The target is a bacterial Hpt domain-containing protein.

Target sequence: MNDQPIFDKAGALERVEDDTELFFELIEMFFEDYDEQVTSIQSAISSSAAKELEETAHSIKSALGNIGAMKAYSLAYELEKLGREGSPNEGADLLGQLKESISLFQEEVESFRSSL

Starting nanobody, numbered sequentially rather than by an antibody scheme: QVQLQESGGGTVQPGGSLKLSCSAAPELAYDINRMGWFRQAPGQEREFVAGILVYFRKTYYADSVKGRFTISRDNAMNAVYLQMNSVKAEDTAVYYCAAGVDIFGIRPEDSYDYWGQGTQVTVSS

Folding the sequences together gives this model.
Amino acid sequence: MNDQPIFDKAGALERVEDDTELFFELIEMFFEDYDEQVTSIQSAISSSAAKELEETAHSIKSALGNIGAMKAYSLAYELEKLGREGSPNEGADLLGQLKESISLFQEEVESFRSSL
Amino acid sequence: QVQLQESGGGTVQPGGSLKLSCSAAPELAYDINRMGWFRQAPGQEREFVAGILVYFRKTYYADSVKGRFTISRDNAMNAVYLQMNSVKAEDTAVYYCAAGVDIFGIRPEDSYDYWGQGTQVTVSS
């Protein structure tokens, strides 16, 4: 299912009841941990650690959902499924797509910040 | 099968304290993104009391309980708590634990997917 938006702004703002300060606080918290989370997912894929992939992908998926990164959310869900199904070594292309989606998300969030 | 179980309800005097607990079944706990407490007094609609985001650990409160109630979560026990302090007669209600696996809303009750059976809190002299 690849028809999810890069940034679901309306949904994200609804969750924080239009509190844009809170929304950007959540964004800052996400990106403080982002590099470490991606590194953990990459490590799980490279070492064929199925349970580790499931758990690390689950964690980033939860954060992505809360901030409205819905395409990235879907890609993290696919990585989580690969870990659950015992195929962690097949995740490299999905991780690449996840990183690209988050880069585009960051651009859309910064555009939103500038428009305020 | 019971997926959320509340406990800790009872009778408390005005100005007193009570702590409610809610535990989630292990398989549900893995998928939860949000947990919350709602309450329903006789003849009233069910209303939001408090909620918490799992990943960010951010908490939310209804204006009527802000400063008196505290929601908290225990990751190891997959449990959420509601510490009720300085209770008032209007806090008398059945309190419900709720959990959401979706990513929408903290306050609207229709954004929660799972509900406990409720626990009675009665504030009386």

All structures and binding outcomes described here are computational estimates, and none has been measured.

## Trial 1: position 55

Changing tyrosine 55 to phenylalanine in the binder's CDR2 is predicted to destabilize the complex. Tyr55 hydrogen-bonds to target Gln37 and rests against Ala63, whereas the variant has no reliably placed binding mode. Phenylalanine lacks only the hydroxyl, which suggests that this polar tip helps seat the loop. The starting design remains the baseline.

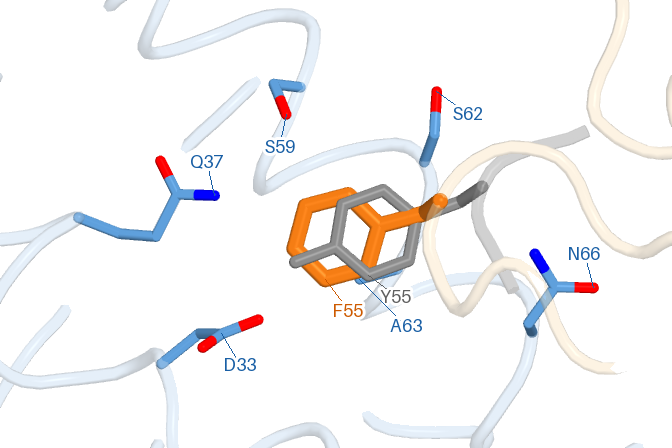
Tyrosine 55 (old, gray) to phenylalanine (new, orange), with target residues in blue, including Gln37 and Ala63. In every panel, a dashed line is a polar contact in that particular model; the text goes by what most predictions agree on, which may be fewer bonds.

## Trial 2: position 104

With phenylalanine 104 to aspartate in CDR3, the nanobody is expected to be a stronger binder. Both side chains only graze target Arg15, so the local contacts do not explain the gain. Farther away, binder Phe56 reaches target Phe30, and binder Lys58 gains a salt bridge to Glu25 and contact with Leu26. This variant becomes the baseline.

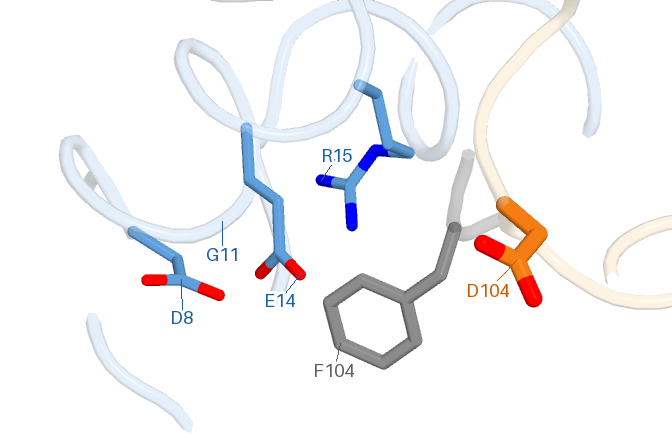
Phenylalanine 104 to aspartate, near target Glu14 and Arg15.

## Trial 3: position 55

Substituting tyrosine 55 to histidine gives what is expected to be a weaker binder. The pose moves, and histidine keeps the contact with target Ala63 but loses Ser59 and the hydrogen bond to Gln37. Although polar, its ring is probably too short to replace tyrosine. Tyr55 stays.

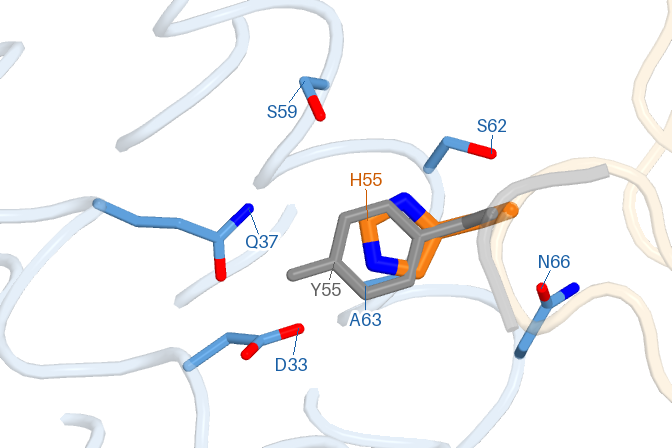
Tyrosine 55 to histidine, beside target Gln37, Ser59 and Ala63.

## Trial 4: position 31

In CDR1, aspartate 31 to tyrosine is predicted to destabilize the complex. Aspartate hardly meets target His58, while tyrosine lies against it, bonds to it through the backbone and hydrogen-bonds to Glu54. Neighboring binder Tyr30, however, loses its bond to target Glu80. The bulky ring may disturb the loop more than its new contacts repay, and it is not retained.

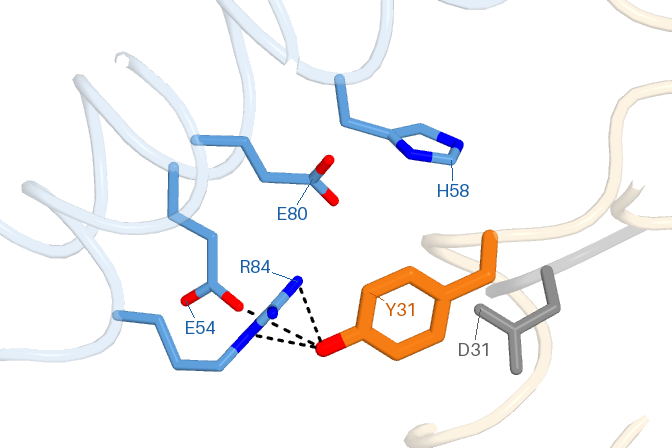
Aspartate 31 to tyrosine, near target Glu54, His58 and Glu80.

## Trial 5: position 56

The CDR2 substitution phenylalanine 56 to isoleucine is expected to yield a much weaker binder. Phe56 sits in a largely hydrophobic pocket formed by target Leu26, Met29, Phe30, Ala63, Asn66 and Ile67, and the variant cannot be placed with confidence. A shorter, branched side chain presumably fails to fill the space that the flat ring occupies. The baseline is unchanged.

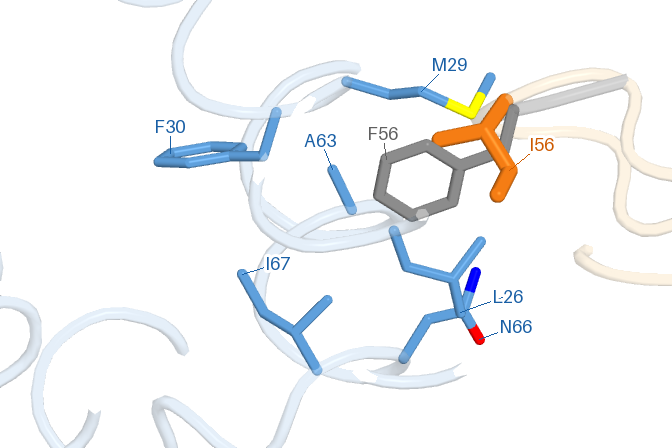
Phenylalanine 56 to isoleucine, overlaid on the earlier pose among target Leu26, Met29, Phe30 and Ile67.

## Trial 6: position 53

Leucine 53 to threonine, also in CDR2, is predicted to make the complex less stable. Leu53 touches target Leu26 at the edge of the same pocket, and no dependable pose emerges with threonine. A smaller, more polar residue likely covers this greasy surface poorly, and leucine is kept.

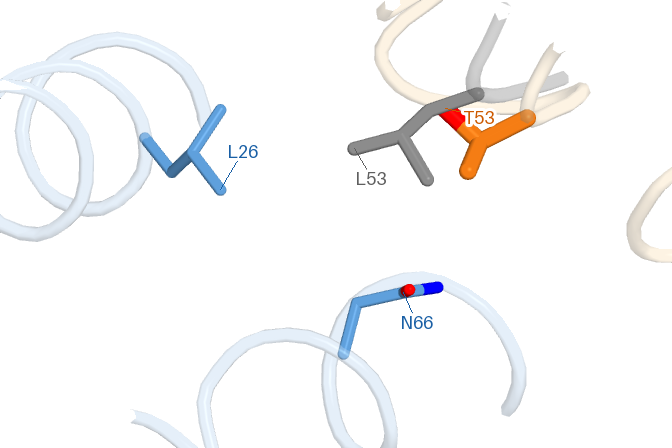
Leucine 53 to threonine, beside target Leu26 and Asn66.

## Trial 7: positions 55, 56, 103 and 108

Together, tyrosine 55 to aspartate, phenylalanine 56 to leucine, isoleucine 103 to valine and proline 108 to leucine are predicted to destabilize the complex severely. In the baseline, the CDR2 rings engage target Gln37 and the pocket, Ile103 of CDR3 meets target Arg15, Gly65 and Tyr73, and Pro108 has no lasting contact. The variant's placement is uncertain. Losing both rings is a plausible cause, but no substitution is isolated, and all are discarded.

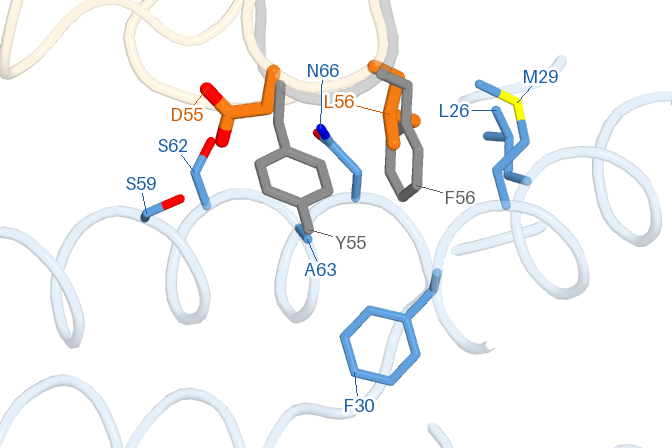
Phenylalanine 56 to leucine and tyrosine 55 to aspartate, overlaid on the earlier pose near target Leu26, Phe30 and Ala63.

## Trial 8: position 30

A stronger binder is expected from tyrosine 30 to serine in CDR1. Serine preserves the backbone hydrogen bond to target His58 but gives up the ring contact and the bond to Glu80. Elsewhere, binder Ile106 gains a main-chain bond with target Arg15, while binder Tyr55 loses its bond to Gln37. This mixed exchange offers no clear explanation, though the ring at 30 seems dispensable here. Ser30 enters the baseline.

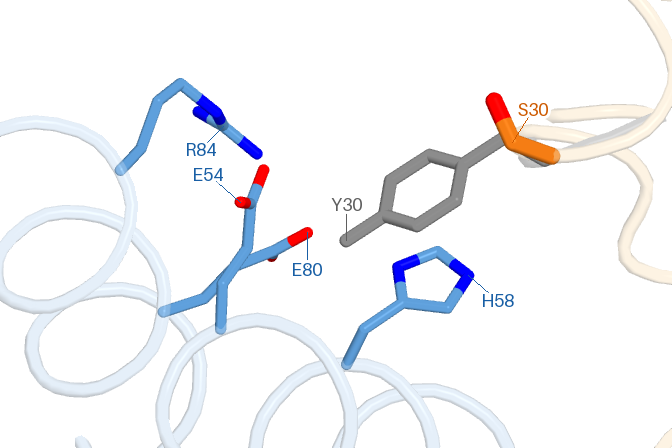
Tyrosine 30 to serine, near target His58 and Glu80.

## Trial 9: position 103

Changing isoleucine 103 to tyrosine is predicted to stabilize the complex. Isoleucine lies against target Arg15, Gly65 and Tyr73, whereas tyrosine only brushes Tyr73. The binder repositions, bringing its framework Phe48 onto target Glu17 and its Arg34 against target Arg15, despite their like charges. The benefit may therefore come from the new pose rather than from the ring's own contacts. Tyr103 is carried forward.

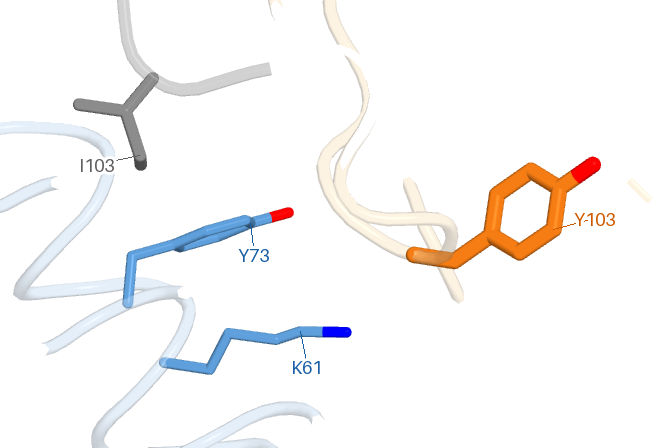
Isoleucine 103 to tyrosine, with the old binder overlaid on the new pose near target Lys61 and Tyr73.

## Trial 10: position 57

With arginine 57 to glycine in CDR2, the design is expected to be a far weaker binder. Neither residue contacts the target consistently, yet the pose changes, and binder Arg34, Phe48 and Leu53 lose their hold on target Arg15, Glu17 and Leu26, respectively. Glycine may loosen the loop that presents Phe56. Arg57 remains.

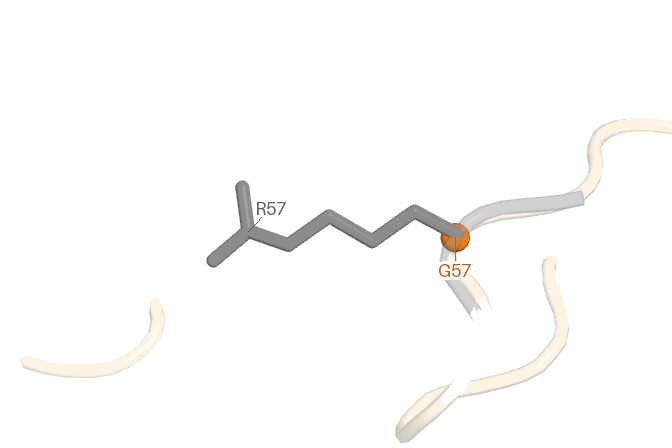
Arginine 57 to glycine, with no target residue close enough to be drawn.

## Trial 11: position 56

Phenylalanine 56 to methionine is predicted to destabilize the complex greatly. Methionine still reaches target Leu26, Phe30, Ala63 and Ile67, but loses Met29 and Asn66 as the binder moves. A flexible chain seems unable to anchor the pocket as a broad, rigid ring does. The baseline keeps Phe56.

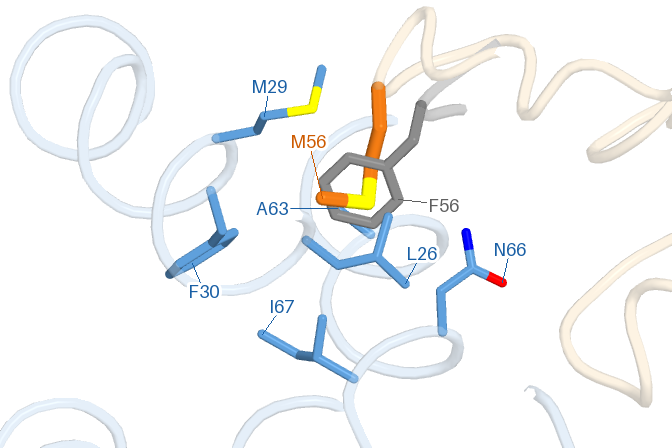
Phenylalanine 56 to methionine, among target Leu26, Met29, Phe30 and Asn66.

## Trial 12: position 103

A much weaker binder is expected when the substitution is tyrosine 103 to proline. Proline touches more of the target than tyrosine does, meeting Arg15, Gly65, Met70 and Tyr73. However, the pose changes, undoing the contacts of binder Arg34 with Arg15 and binder Phe48 with Glu17. Proline's constrained backbone may reshape CDR3 unfavorably, and Tyr103 is retained.

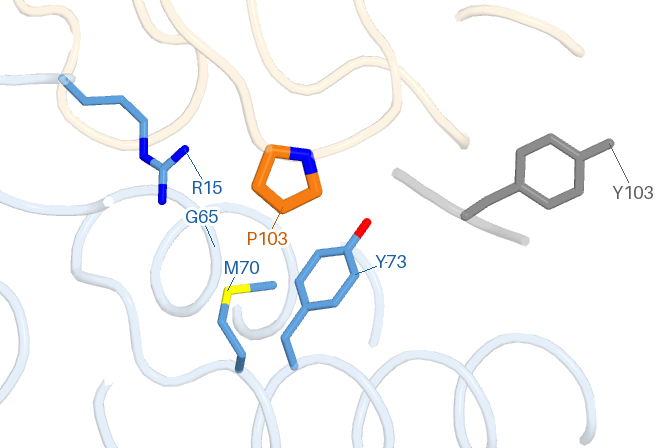
Tyrosine 103 to proline, with the old binder overlaid on the new pose near target Arg15, Met70 and Tyr73.

## Trial 13: positions 28, 30, 33 and 104

The combination of leucine 28 to isoleucine, serine 30 to tyrosine, asparagine 33 to glutamine and aspartate 104 to lysine is predicted to stabilize the complex. In CDR1, position 28 still makes no regular contact, the restored Tyr30 lies against target His58, and Gln33 settles onto Ser62. In CDR3, Lys104 rests on target Tyr77, which aspartate scarcely reaches, and binder Asp102 gains a salt bridge to Lys61. Longer side chains may close gaps, but none can be credited alone. All four join the baseline.

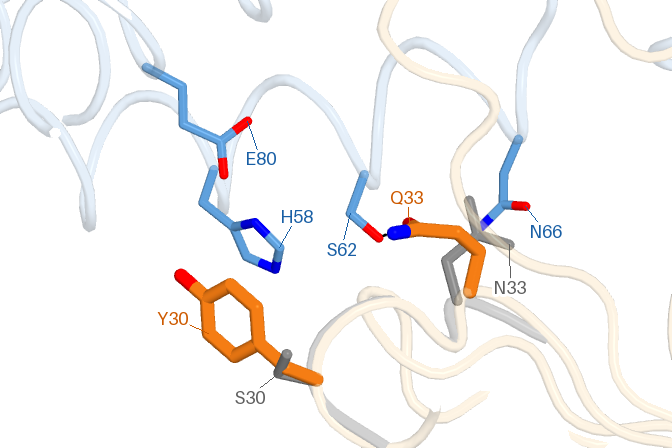
Asparagine 33 to glutamine and serine 30 to tyrosine, near target His58, Ser62 and Asn66.

## Trial 14: position 56

On this baseline, phenylalanine 56 to isoleucine is expected to produce a far weaker binder. Of the pocket residues that surround phenylalanine, isoleucine touches only target Leu26, and the pose shifts. The improvements elsewhere apparently cannot compensate for an underfilled pocket, so Phe56 stays.

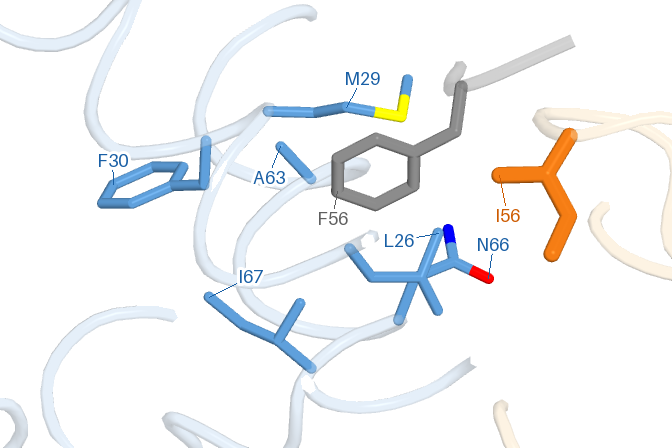
Phenylalanine 56 to isoleucine, beside target Leu26, Phe30 and Ile67.

## Trial 15: positions 30, 55, 56 and 104

Combining tyrosine 30 to leucine, tyrosine 55 to glutamine, phenylalanine 56 to arginine and lysine 104 to tyrosine is predicted to destabilize the complex sharply. The replaced residues engage target His58, Gln37, the pocket and Tyr77, respectively, and the variant finds no credible pose. Burying arginine in a hydrophobic site is probably costly, though its effect cannot be separated from the others. None is adopted.

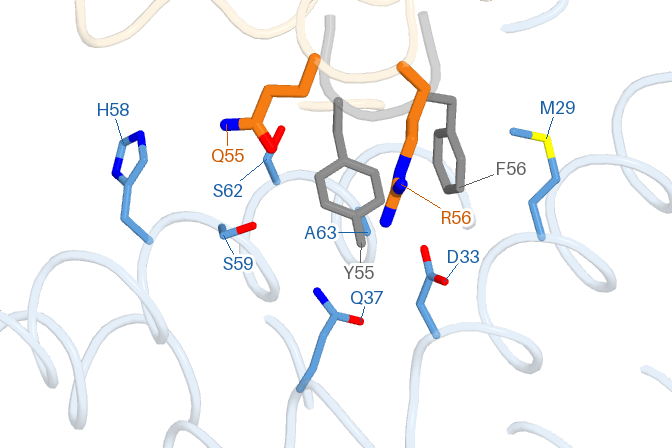
Phenylalanine 56 to arginine and tyrosine 55 to glutamine, overlaid on the earlier pose near target Met29, Gln37 and Ala63.

## Trial 16: position 30

Tyrosine 30 to arginine is expected to make a weaker binder. Arginine still touches target His58 and forms salt bridges with Glu54 and Glu80, but it approaches the like-charged Arg84 and loses the backbone bond to His58. Exposed salt bridges often contribute little, and here they may not offset those costs. Tyr30 remains in the baseline.

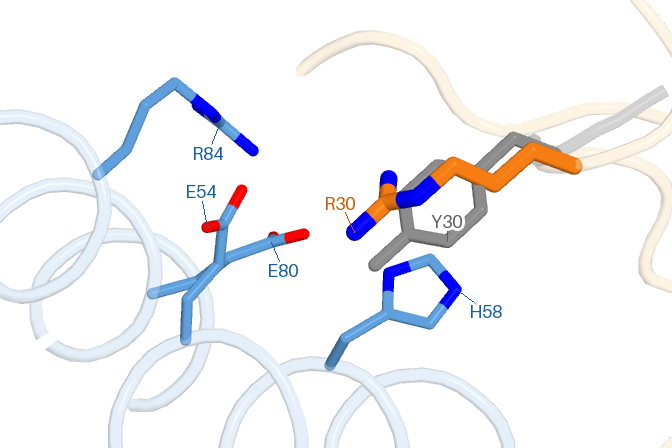
Tyrosine 30 to arginine, among target Glu54, His58, Glu80 and Arg84.

## Trial 17: position 60

In CDR2, tyrosine 60 to phenylalanine is predicted to stabilize the complex. The ring keeps its contacts with target Val16, Glu17 and Leu22, giving up a hydrogen bond to the Arg15 backbone. Elsewhere, binder Gln33 gains a bond to target Tyr73. The hydroxyl may cost more to bury on this partly hydrophobic patch than its bond returns. Phe60 is carried forward.

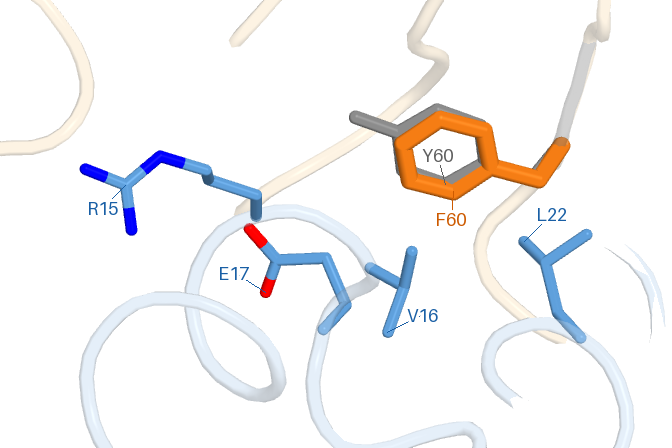
Tyrosine 60 to phenylalanine, beside target Arg15, Val16, Glu17 and Leu22.

## Trial 18: position 33

Reverting glutamine 33 to asparagine is predicted to leave the stability of the complex essentially unchanged. The shorter amide still touches target Ser62 but loses Tyr73 and the backbone bond to Asn66, while binder Asp102 trades its salt bridge with target Lys61 for a backbone bond. Either amide appears to serve, and the baseline keeps Gln33.

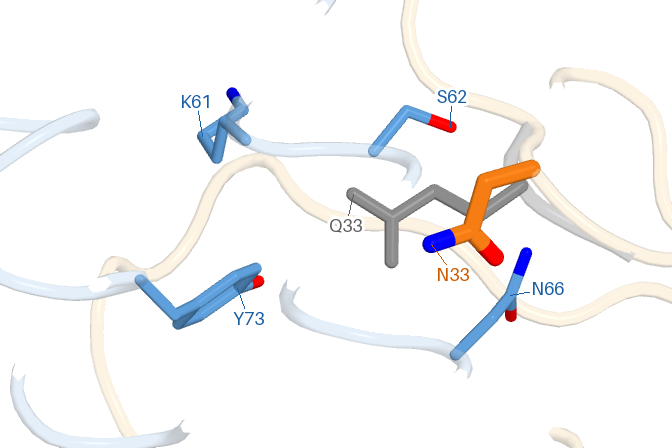
Glutamine 33 to asparagine, near target Ser62, Asn66 and Tyr73.

## The final design and the target's preferences

The best design comes from trial 17. It differs from the start by Ile28, Gln33, Phe60, Tyr103 and Lys104, has a confidently modelled interface, and is expected to be a much stronger binder.

Final sequence: QVQLQESGGGTVQPGGSLKLSCSAAPEIAYDIQRMGWFRQAPGQEREFVAGILVYFRKTFYADSVKGRFTISRDNAMNAVYLQMNSVKAEDTAVYYCAAGVDYKGIRPEDSYDYWGQGTQVTVSS

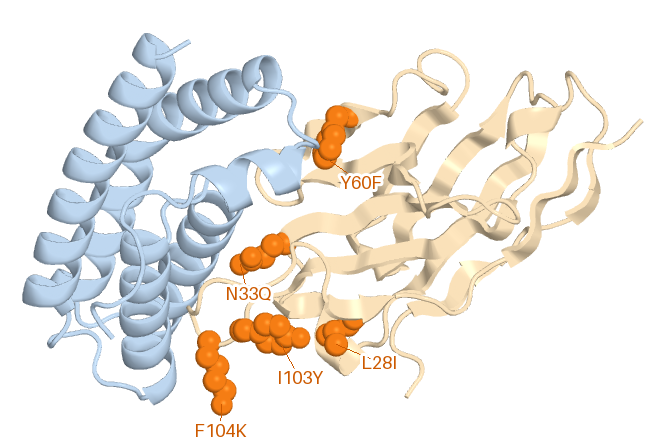
The final complex, with the target in pale blue, the binder in pale orange and the side chains that differ from the start as orange spheres.

The predictions favor an interface centered on CDR2. Binder Phe56 fills the pocket around target Leu26, Met29, Phe30 and Ile67, with hydrophobic Leu53 alongside. Position 55 prefers tyrosine, whose hydroxyl can reach target Asp33 and Gln37, whereas position 60 prefers phenylalanine against Val16 and Leu22. Binder Lys58, never varied, supplies a positive charge opposite target Glu25.

Around this core, the predictions favor tyrosine at 103, apparently for the pose it supports, and accommodate tyrosine or serine at 30, either amide at 33, and lysine at 104 against target Tyr77. They disfavor nonaromatic residues at 56, threonine at 53, phenylalanine or histidine at 55, and the likely loop disruption of glycine at 57 or proline at 103. They also disfavor arginine at 30 and tyrosine at 31, where added contacts do not bring a more stable predicted complex.